The target was a thioredoxin from an unclassified Streptomyces. The site on it was formed by several neighboring loops, bordered by parts of helices and a strand, and the binder was a nanobody of 118 residues.

Target sequence: MALLTVTDVSFDTEVLHASGPVALLFWAEWAGAAKLVRAHLETVSDEYADRLTPAVLDIDQNPGTLPRYEETAIPVLMFFRDGAVAGKRVGAQSEGQIREFLDSLL

Starting nanobody: EVQLVESGGGLVQAGGSLRLSCAASGSIFRIEIMRWYRQAPGKQRELVASIDSDGDTIYVDSVKGRFTISRDNAENTLYLQMNSLKPEDTAVYYCWDVRRGPNYLVYWGQGTQVTVSS

Modelled complex:
Amino acid sequence: MALLTVTDVSFDTEVLHASGPVALLFWAEWAGAAKLVRAHLETVSDEYADRLTPAVLDIDQNPGTLPRYEETAIPVLMFFRDGAVAGKRVGAQSEGQIREFLDSLL
Amino acid sequence: EVQLVESGGGLVQAGGSLRLSCAASGSIFRIEIMRWYRQAPGKQRELVASIDSDGDTIYVDSVKGRFTISRDNAENTLYLQMNSLKPEDTAVYYCWDVRRGPNYLVYWGQGTQVTVSS
């Protein structure tokens, strides 16, 4: 399933003002672990399509969003609810770890 | 503590030149990529130039032939030589790097103002 592509321009609208929860992965093409987590999120996201919006943001093209959250490490998967970060996972994540993370917050 | 400290910004007339520097310190992790980004008033921050540890470079089209990025790996210092400056180059210029620790660690400098008058 394709993930929603979020940009610095669209972040407020698509994530902060979204009507439901958003699971947003911050990633980059040069980061192998981040590409792997992106693939894992794509695989599990079909299971959650009616309960949250799975999304990605490329920090090379969109450098302005991640610094707002004082996070320096990638990959990082952040769960947004009602305009606020409800949880985050930093670093490599398996499909099972992503499911556990999402289930714990839904 | 990690620090990226930019210097060399200022006011210059169109057609002039500036050389920006960024001193990177404060980490045992190897710096893999260094970049300059810029942000003009009312605009989103954009890539200007990138250089990896092998010296391979990327430039945005609007600065090709006018700007030269370079780095001193021994001193962990990044440079941007800006020639033939135009008013549209006016922006805050930010140093950026990524280091390879347990994860990829991304750091920003505080920025230096470049103002090009016509």

Residues are numbered sequentially along each chain, not by an antibody convention. All structures and effects on binding were computed, not measured.

At the start, the binder's Ile33 in CDR1 and Trp96, Val98 and Tyr104 in CDR3 gathered around target Trp30. Binder residues 104 to 107 ran alongside target Thr72 to Ile74, joined to them by backbone hydrogen bonds. Binder Arg35 formed a salt bridge with target Asp60, and framework residues rested on target Val9, Pro63 and Pro67. This nanobody was the first working design, meaning the best so far, on which each new design was built and against which it was judged.

The first design changed valine 98 to aspartate, at a CDR3 position that lay against target Trp30. By the model, it was far less likely to bind. No reliable arrangement of the two proteins emerged. A carboxylate probably could not pay the cost of shedding its water beside the indole ring.

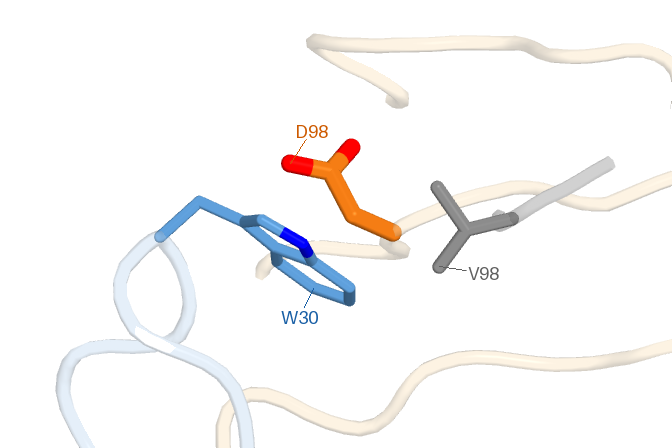
Valine 98 to aspartate beside target Trp30, with the old side chain in gray, the new one in orange and the target in blue. In every panel, a dashed line is a polar contact in that particular model; the description keeps to bonds found in a majority of the models.

In CDR2, changing aspartate 56 to glutamate lengthened a side chain that had no consistent contact with the target. The predicted likelihood of binding stayed about the same, and the change was not kept. Glutamate found no partner either, so retaining the charge away from the interface presumably altered little.

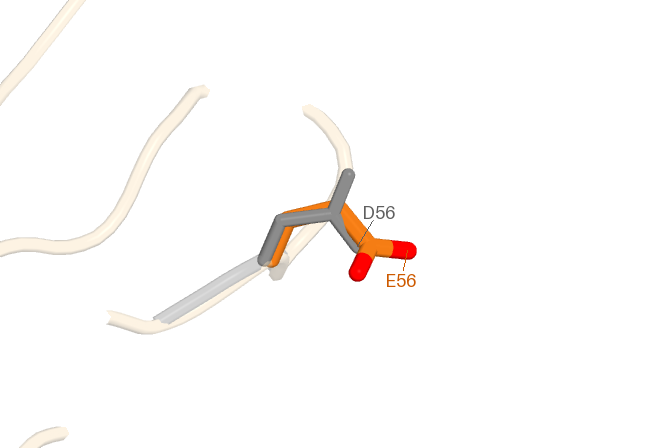
Aspartate 56 to glutamate, with no target residue near enough to be drawn.

Another design changed tyrosine 104 to isoleucine. This CDR3 tyrosine pressed against target Trp30 and Ala31, and its backbone hydrogen-bonded to that of target Ile74. The model made binding much less likely and could no longer place the nanobody with confidence. Isoleucine is hydrophobic, but its short, branched shape was probably a poor substitute for a broad, flat ring.

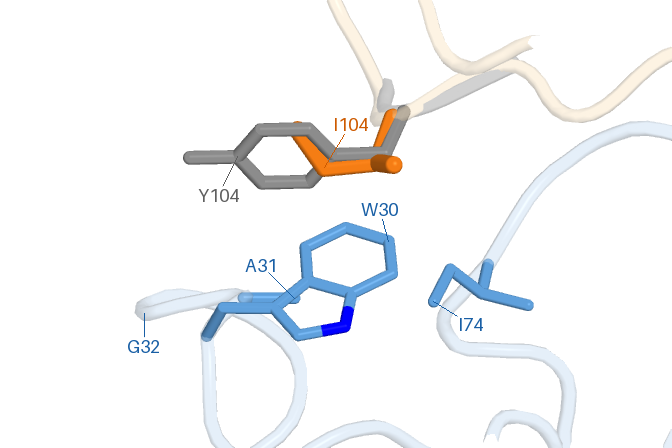
Tyrosine 104 to isoleucine, with target Trp30, Ala31, Gly32 and Ile74.

The neighboring change, asparagine 103 to threonine, involved a residue that only grazed target Ala73, Ile74 and Val90 to Ala92. This design was about as likely to bind as before, by the model, and asparagine stayed. Threonine brushed the same residues except Ala92, suggesting that these glancing contacts contributed little.

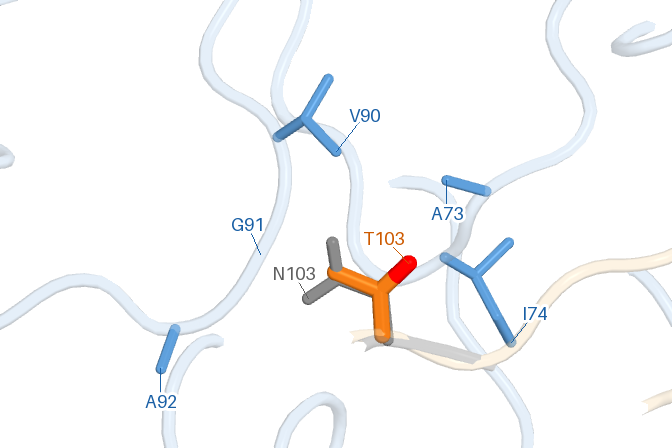
Asparagine 103 to threonine, with target Ala73, Ile74, Val90, Gly91 and Ala92.

Three CDR3 changes then came together: tyrosine 104 to glycine, valine 106 to alanine and tyrosine 107 to serine. Tyr104 met target Trp30, Ala31 and Ile74, while Val106 paired its backbone with target Thr72 and Tyr107 leaned on that threonine. Binding became far less likely in the prediction, which gave no dependable complex. Smaller side chains offered less packing surface, and glycine may have loosened the loop, but the effects could not be separated.

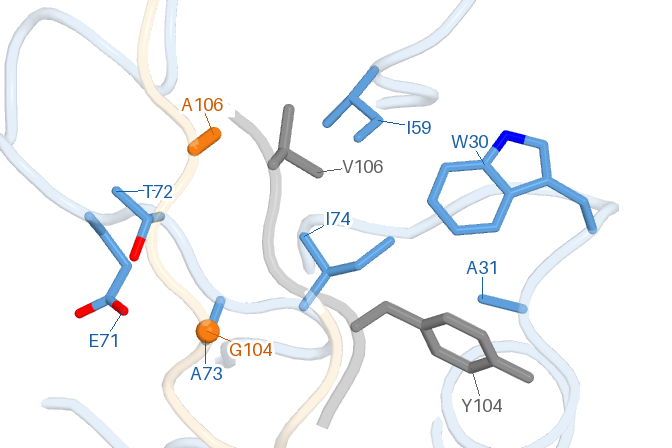
Tyrosine 104 to glycine and valine 106 to alanine, laid onto the earlier design's pose, with target Trp30, Ala31, Ile59 and Glu71 to Ile74.

The next design combined phenylalanine 29 to leucine in CDR1 with proline 102 to alanine and valine 106 to leucine in CDR3. Of the old residues, only Val106 steadily engaged the target, through its backbone bond to Thr72. The model judged this combination more likely to bind, and it became the working design.

Leu106 kept the backbone bond and also packed against target Trp30, Ile59 and Thr72, although binder Tyr107 lost its contact with Thr72. Leu29 and Ala102 made no lasting contacts. The longer reach of leucine into a hydrophobic patch was a plausible explanation, though that change was never tested alone.

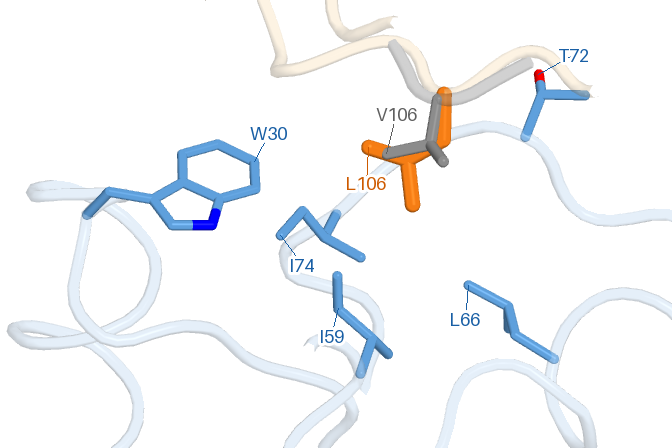
Valine 106 to leucine, with target Trp30, Ile59, Leu66, Thr72 and Ile74.

On this background came isoleucine 33 to threonine, tyrosine 104 to phenylalanine and leucine 105 to phenylalanine. On the target, Ile33 touched Trp30, Tyr104 touched Trp30, Ala31 and Ile74, and Leu105 touched Ala73. The result was far less likely to bind, by the model. Both phenylalanines preserved the earlier contacts, whereas Thr33 no longer held Trp30. That lost packing may have mattered, but so might the missing tyrosine hydroxyl or the extra bulk at 105.

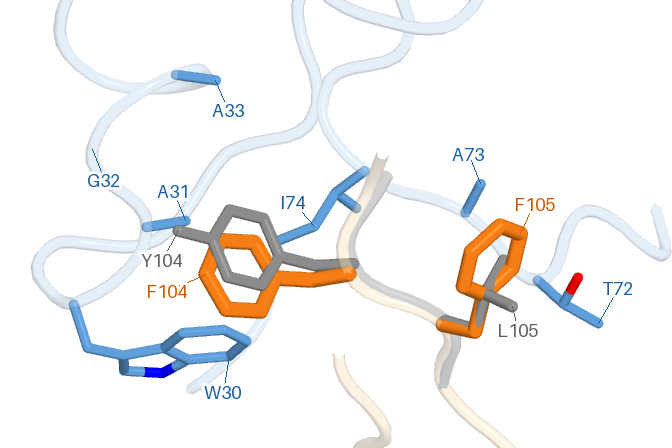
Tyrosine 104 to phenylalanine and leucine 105 to phenylalanine, with target Trp30 to Ala33 and Thr72 to Ile74.

Valine 98 to isoleucine, tyrosine 104 to aspartate and leucine 106 to phenylalanine together replaced three CDR3 residues that bordered target Trp30. The modelled chance of binding fell steeply, and the nanobody had no well-defined position. Aspartate put a charge where a ring had been, and the two larger side chains may have crowded the tryptophan.

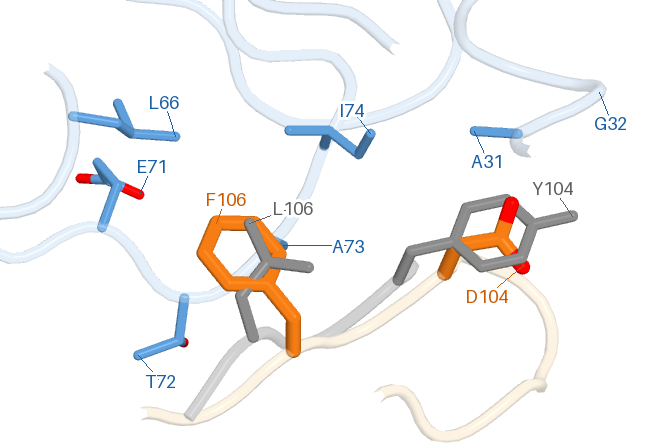
Leucine 106 to phenylalanine and tyrosine 104 to aspartate, with target Ala31, Gly32, Leu66 and Glu71 to Ile74.

Tyrosine 104 to aspartate was also combined with arginine 35 to valine and leucine 106 to proline. Arg35 supplied the salt bridge to target Asp60, while the other two flanked target Trp30 and bonded to the backbone of Ile74 and Thr72. The model found this design much less likely to bind and offered no trustworthy structure. Any of the changes could have contributed: aspartate lacks the ring, valine cannot form a salt bridge, and proline has no amide hydrogen to donate.

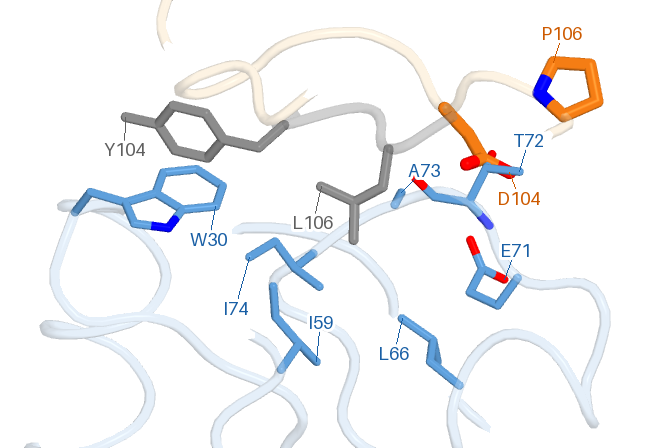
Tyrosine 104 to aspartate and leucine 106 to proline, laid onto the earlier design's pose, with target Trp30, Ile59, Leu66 and Glu71 to Ile74.

A further design changed tryptophan 96 to methionine, tyrosine 104 to lysine and leucine 105 to serine. The two aromatic residues had lain against target Trp30, and the leucine against target Ala73. Binding was predicted to be far less likely. The complex was too uncertain for contacts to be read, perhaps because so much nonpolar surface had been removed at once.

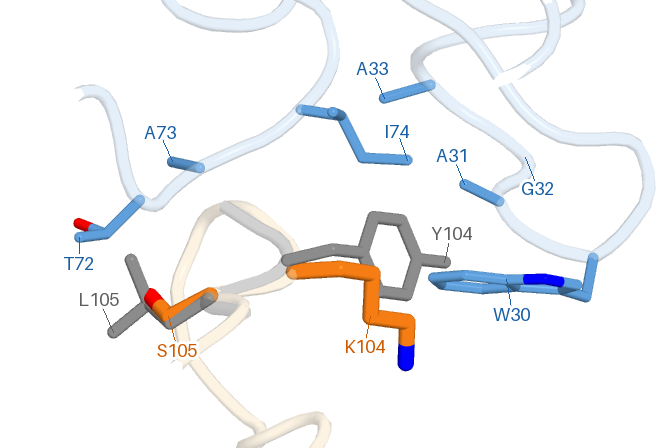
Tyrosine 104 to lysine and leucine 105 to serine, with target Trp30 to Ala33 and Thr72 to Ile74.

Tyrosine 104 to histidine, made alone, exchanged the ring beside target Trp30 and Ala31 for another. By the model, this design was less likely to bind, so tyrosine remained. Histidine retained that packing and the backbone bond to target Ile74, so the contacts did not explain the decline. Its smaller, more polar ring may have covered the surface less well than tyrosine, though better than isoleucine had.

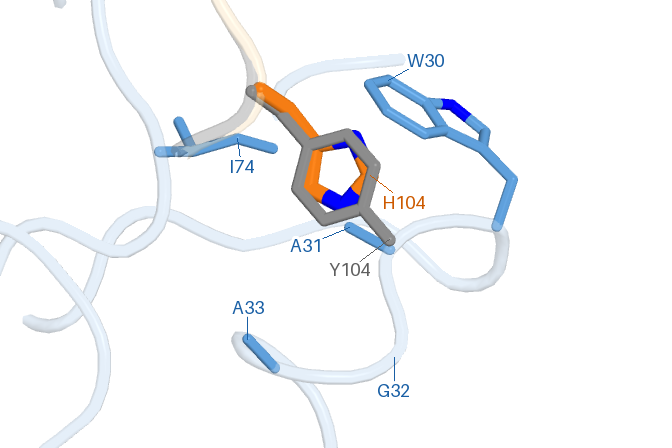
Tyrosine 104 to histidine, with target Trp30 to Ala33 and Ile74.

In CDR1, isoleucine 33 to valine removed one carbon from a side chain touching target Trp30. The computed likelihood of binding dropped, and the change was discarded. Val33 had no steady contact, probably because it was too short to reach the ring. Binder Tyr107 regained its contact with target Thr72, evidently without making up the difference.

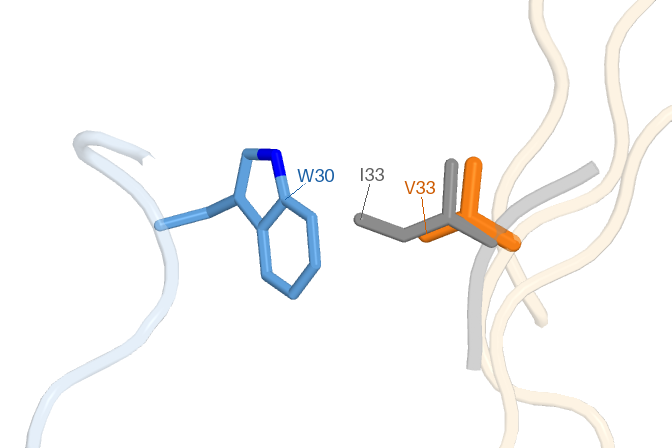
Isoleucine 33 to valine, with target Trp30.

The adjacent change, glutamate 32 to isoleucine, replaced a CDR1 residue that had no regular partner on the target. The model rated the result more likely to bind, making it the new working design. Ile32 now lay against target Trp30. Exchanging a charged side chain for a nonpolar one probably extended the hydrophobic wall around the indole.

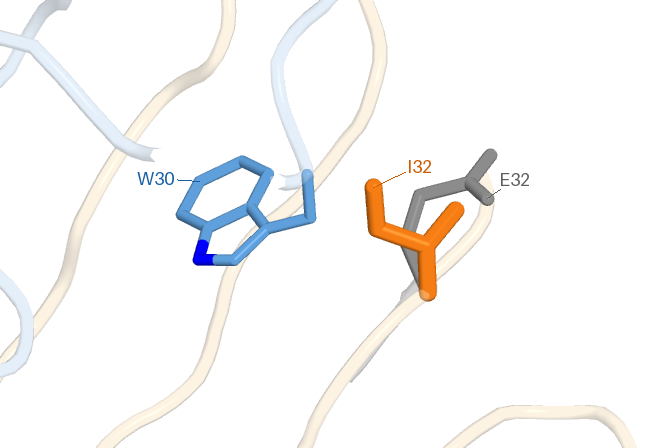
Glutamate 32 to isoleucine, with target Trp30.

Next, valine 98 to alanine shortened a CDR3 side chain in contact with target Trp30. Binding became more likely, by the model, and the change joined the working design. Ala98 still touched the tryptophan, so no new contact accounted for the gain. A methyl group may have let the ring settle more comfortably among its neighbors, without the charge that aspartate had brought to this position.

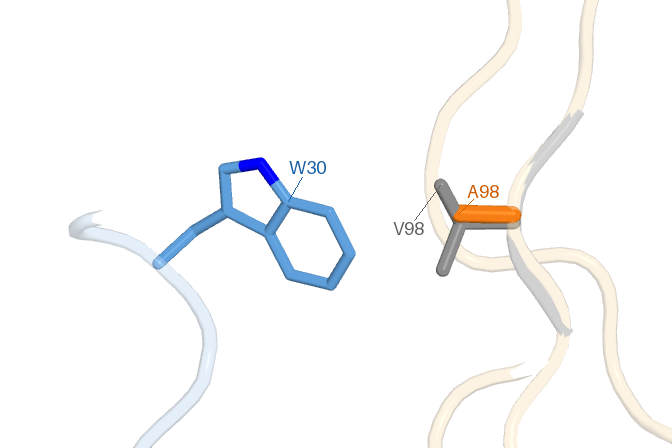
Valine 98 to alanine, with target Trp30.

Aspartate 54 to glycine removed a CDR2 side chain that made no sustained contact with the target. The model saw binding as about equally likely, and the working design kept its aspartate. Gly54 did not engage the target either, consistent with this loop lying outside the interface.

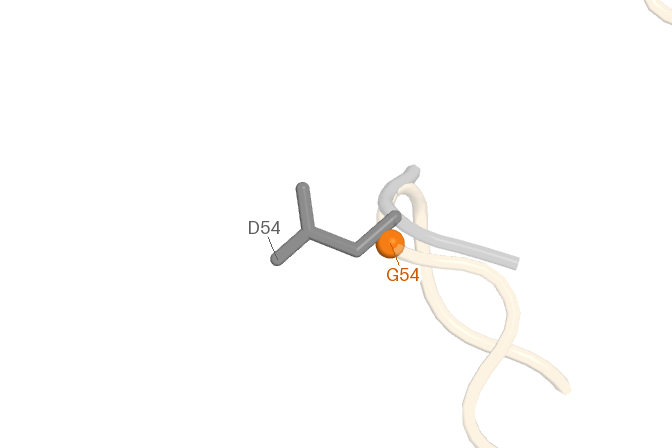
Aspartate 54 to glycine, with no target residue close enough to be shown.

Isoleucine 33 to phenylalanine put an aromatic ring at a CDR1 position resting on target Trp30. This design was less likely to bind in the prediction and was set aside. Phe33 still met Trp30, but binder Trp96 lost its own contact with it, suggesting that the larger residue displaced a neighbor. Together with the valine and threonine designs, this pointed to a narrow size preference at position 33.

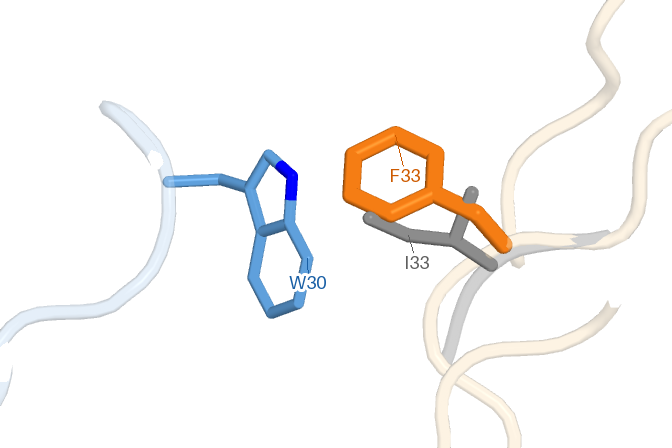
Isoleucine 33 to phenylalanine, with target Trp30.

Alanine 102 to proline restored the original residue at a CDR3 position with no stable target contact. The modelled likelihood of binding was essentially unchanged, and alanine was retained. Proline made no steady contact either, which suggested that position 102 had contributed little to the earlier gain from three simultaneous changes.

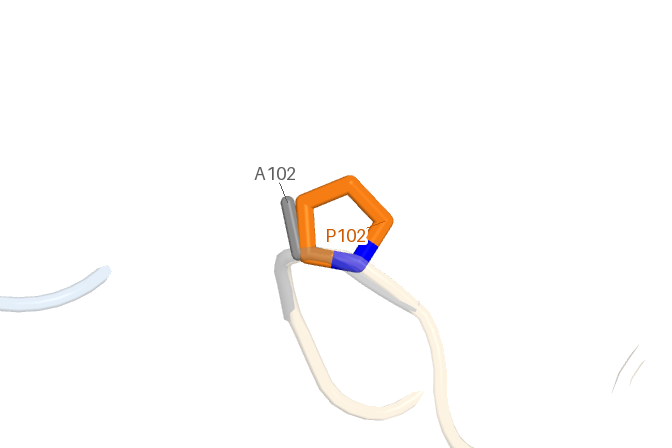
Alanine 102 to proline, with no target residue near enough to appear.

The best design overall therefore carried phenylalanine 29 to leucine, glutamate 32 to isoleucine, valine 98 to alanine, proline 102 to alanine and valine 106 to leucine. By the model, it was far more likely to bind than the starting nanobody, and its interface was predicted with confidence.

Final nanobody: EVQLVESGGGLVQAGGSLRLSCAASGSILRIIIMRWYRQAPGKQRELVASIDSDGDTIYVDSVKGRFTISRDNAENTLYLQMNSLKPEDTAVYYCWDARRGANYLLYWGQGTQVTVSS

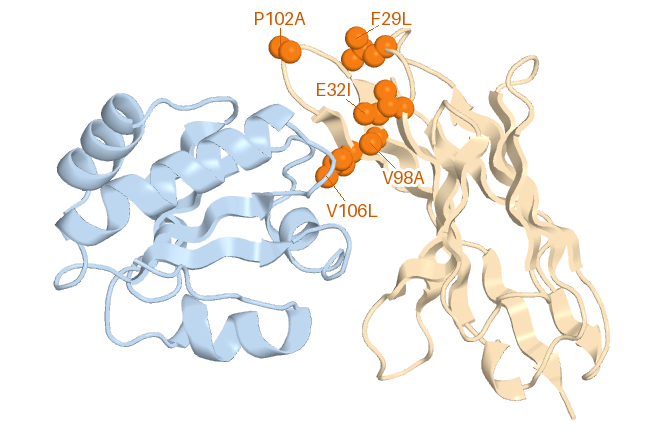
The whole final complex, with the target in pale blue, the binder in pale orange and the side chains that differ from the start as orange spheres.

Above all, the predictions favored a fitted, nonpolar enclosure for target Trp30, built from binder Ile32, Ile33, Trp96, Ala98, Tyr104 and Leu106. Size mattered along with hydrophobicity: isoleucine was preferred at 33 over both smaller and larger residues, and a small, uncharged side chain at 98. At 104 they favored tyrosine, which in the final complex packed against target Trp30, Ala31 and Ile74 and hydrogen-bonded to the backbone of Gly32.

The favored design also paired the backbone of binder residues 104 and 106 with target Ile74 and Thr72, with Leu106 reaching target Ile59 and Leu105 covering target Ala73. Binder Arg35 kept its salt bridge to target Asp60, whose backbone hydrogen-bonded with binder Tyr37. From the framework, Tyr37, Arg45 and Trp108 met target Pro63, and Gln44 met target Val9, although none of these supporting contacts was tested in isolation. The predictions argued against a negative charge at 98, replacing Tyr104, and side chains that fell short of target Trp30 or crowded their neighbors, while the single changes tried at binder positions 54, 56, 102 and 103 made little difference.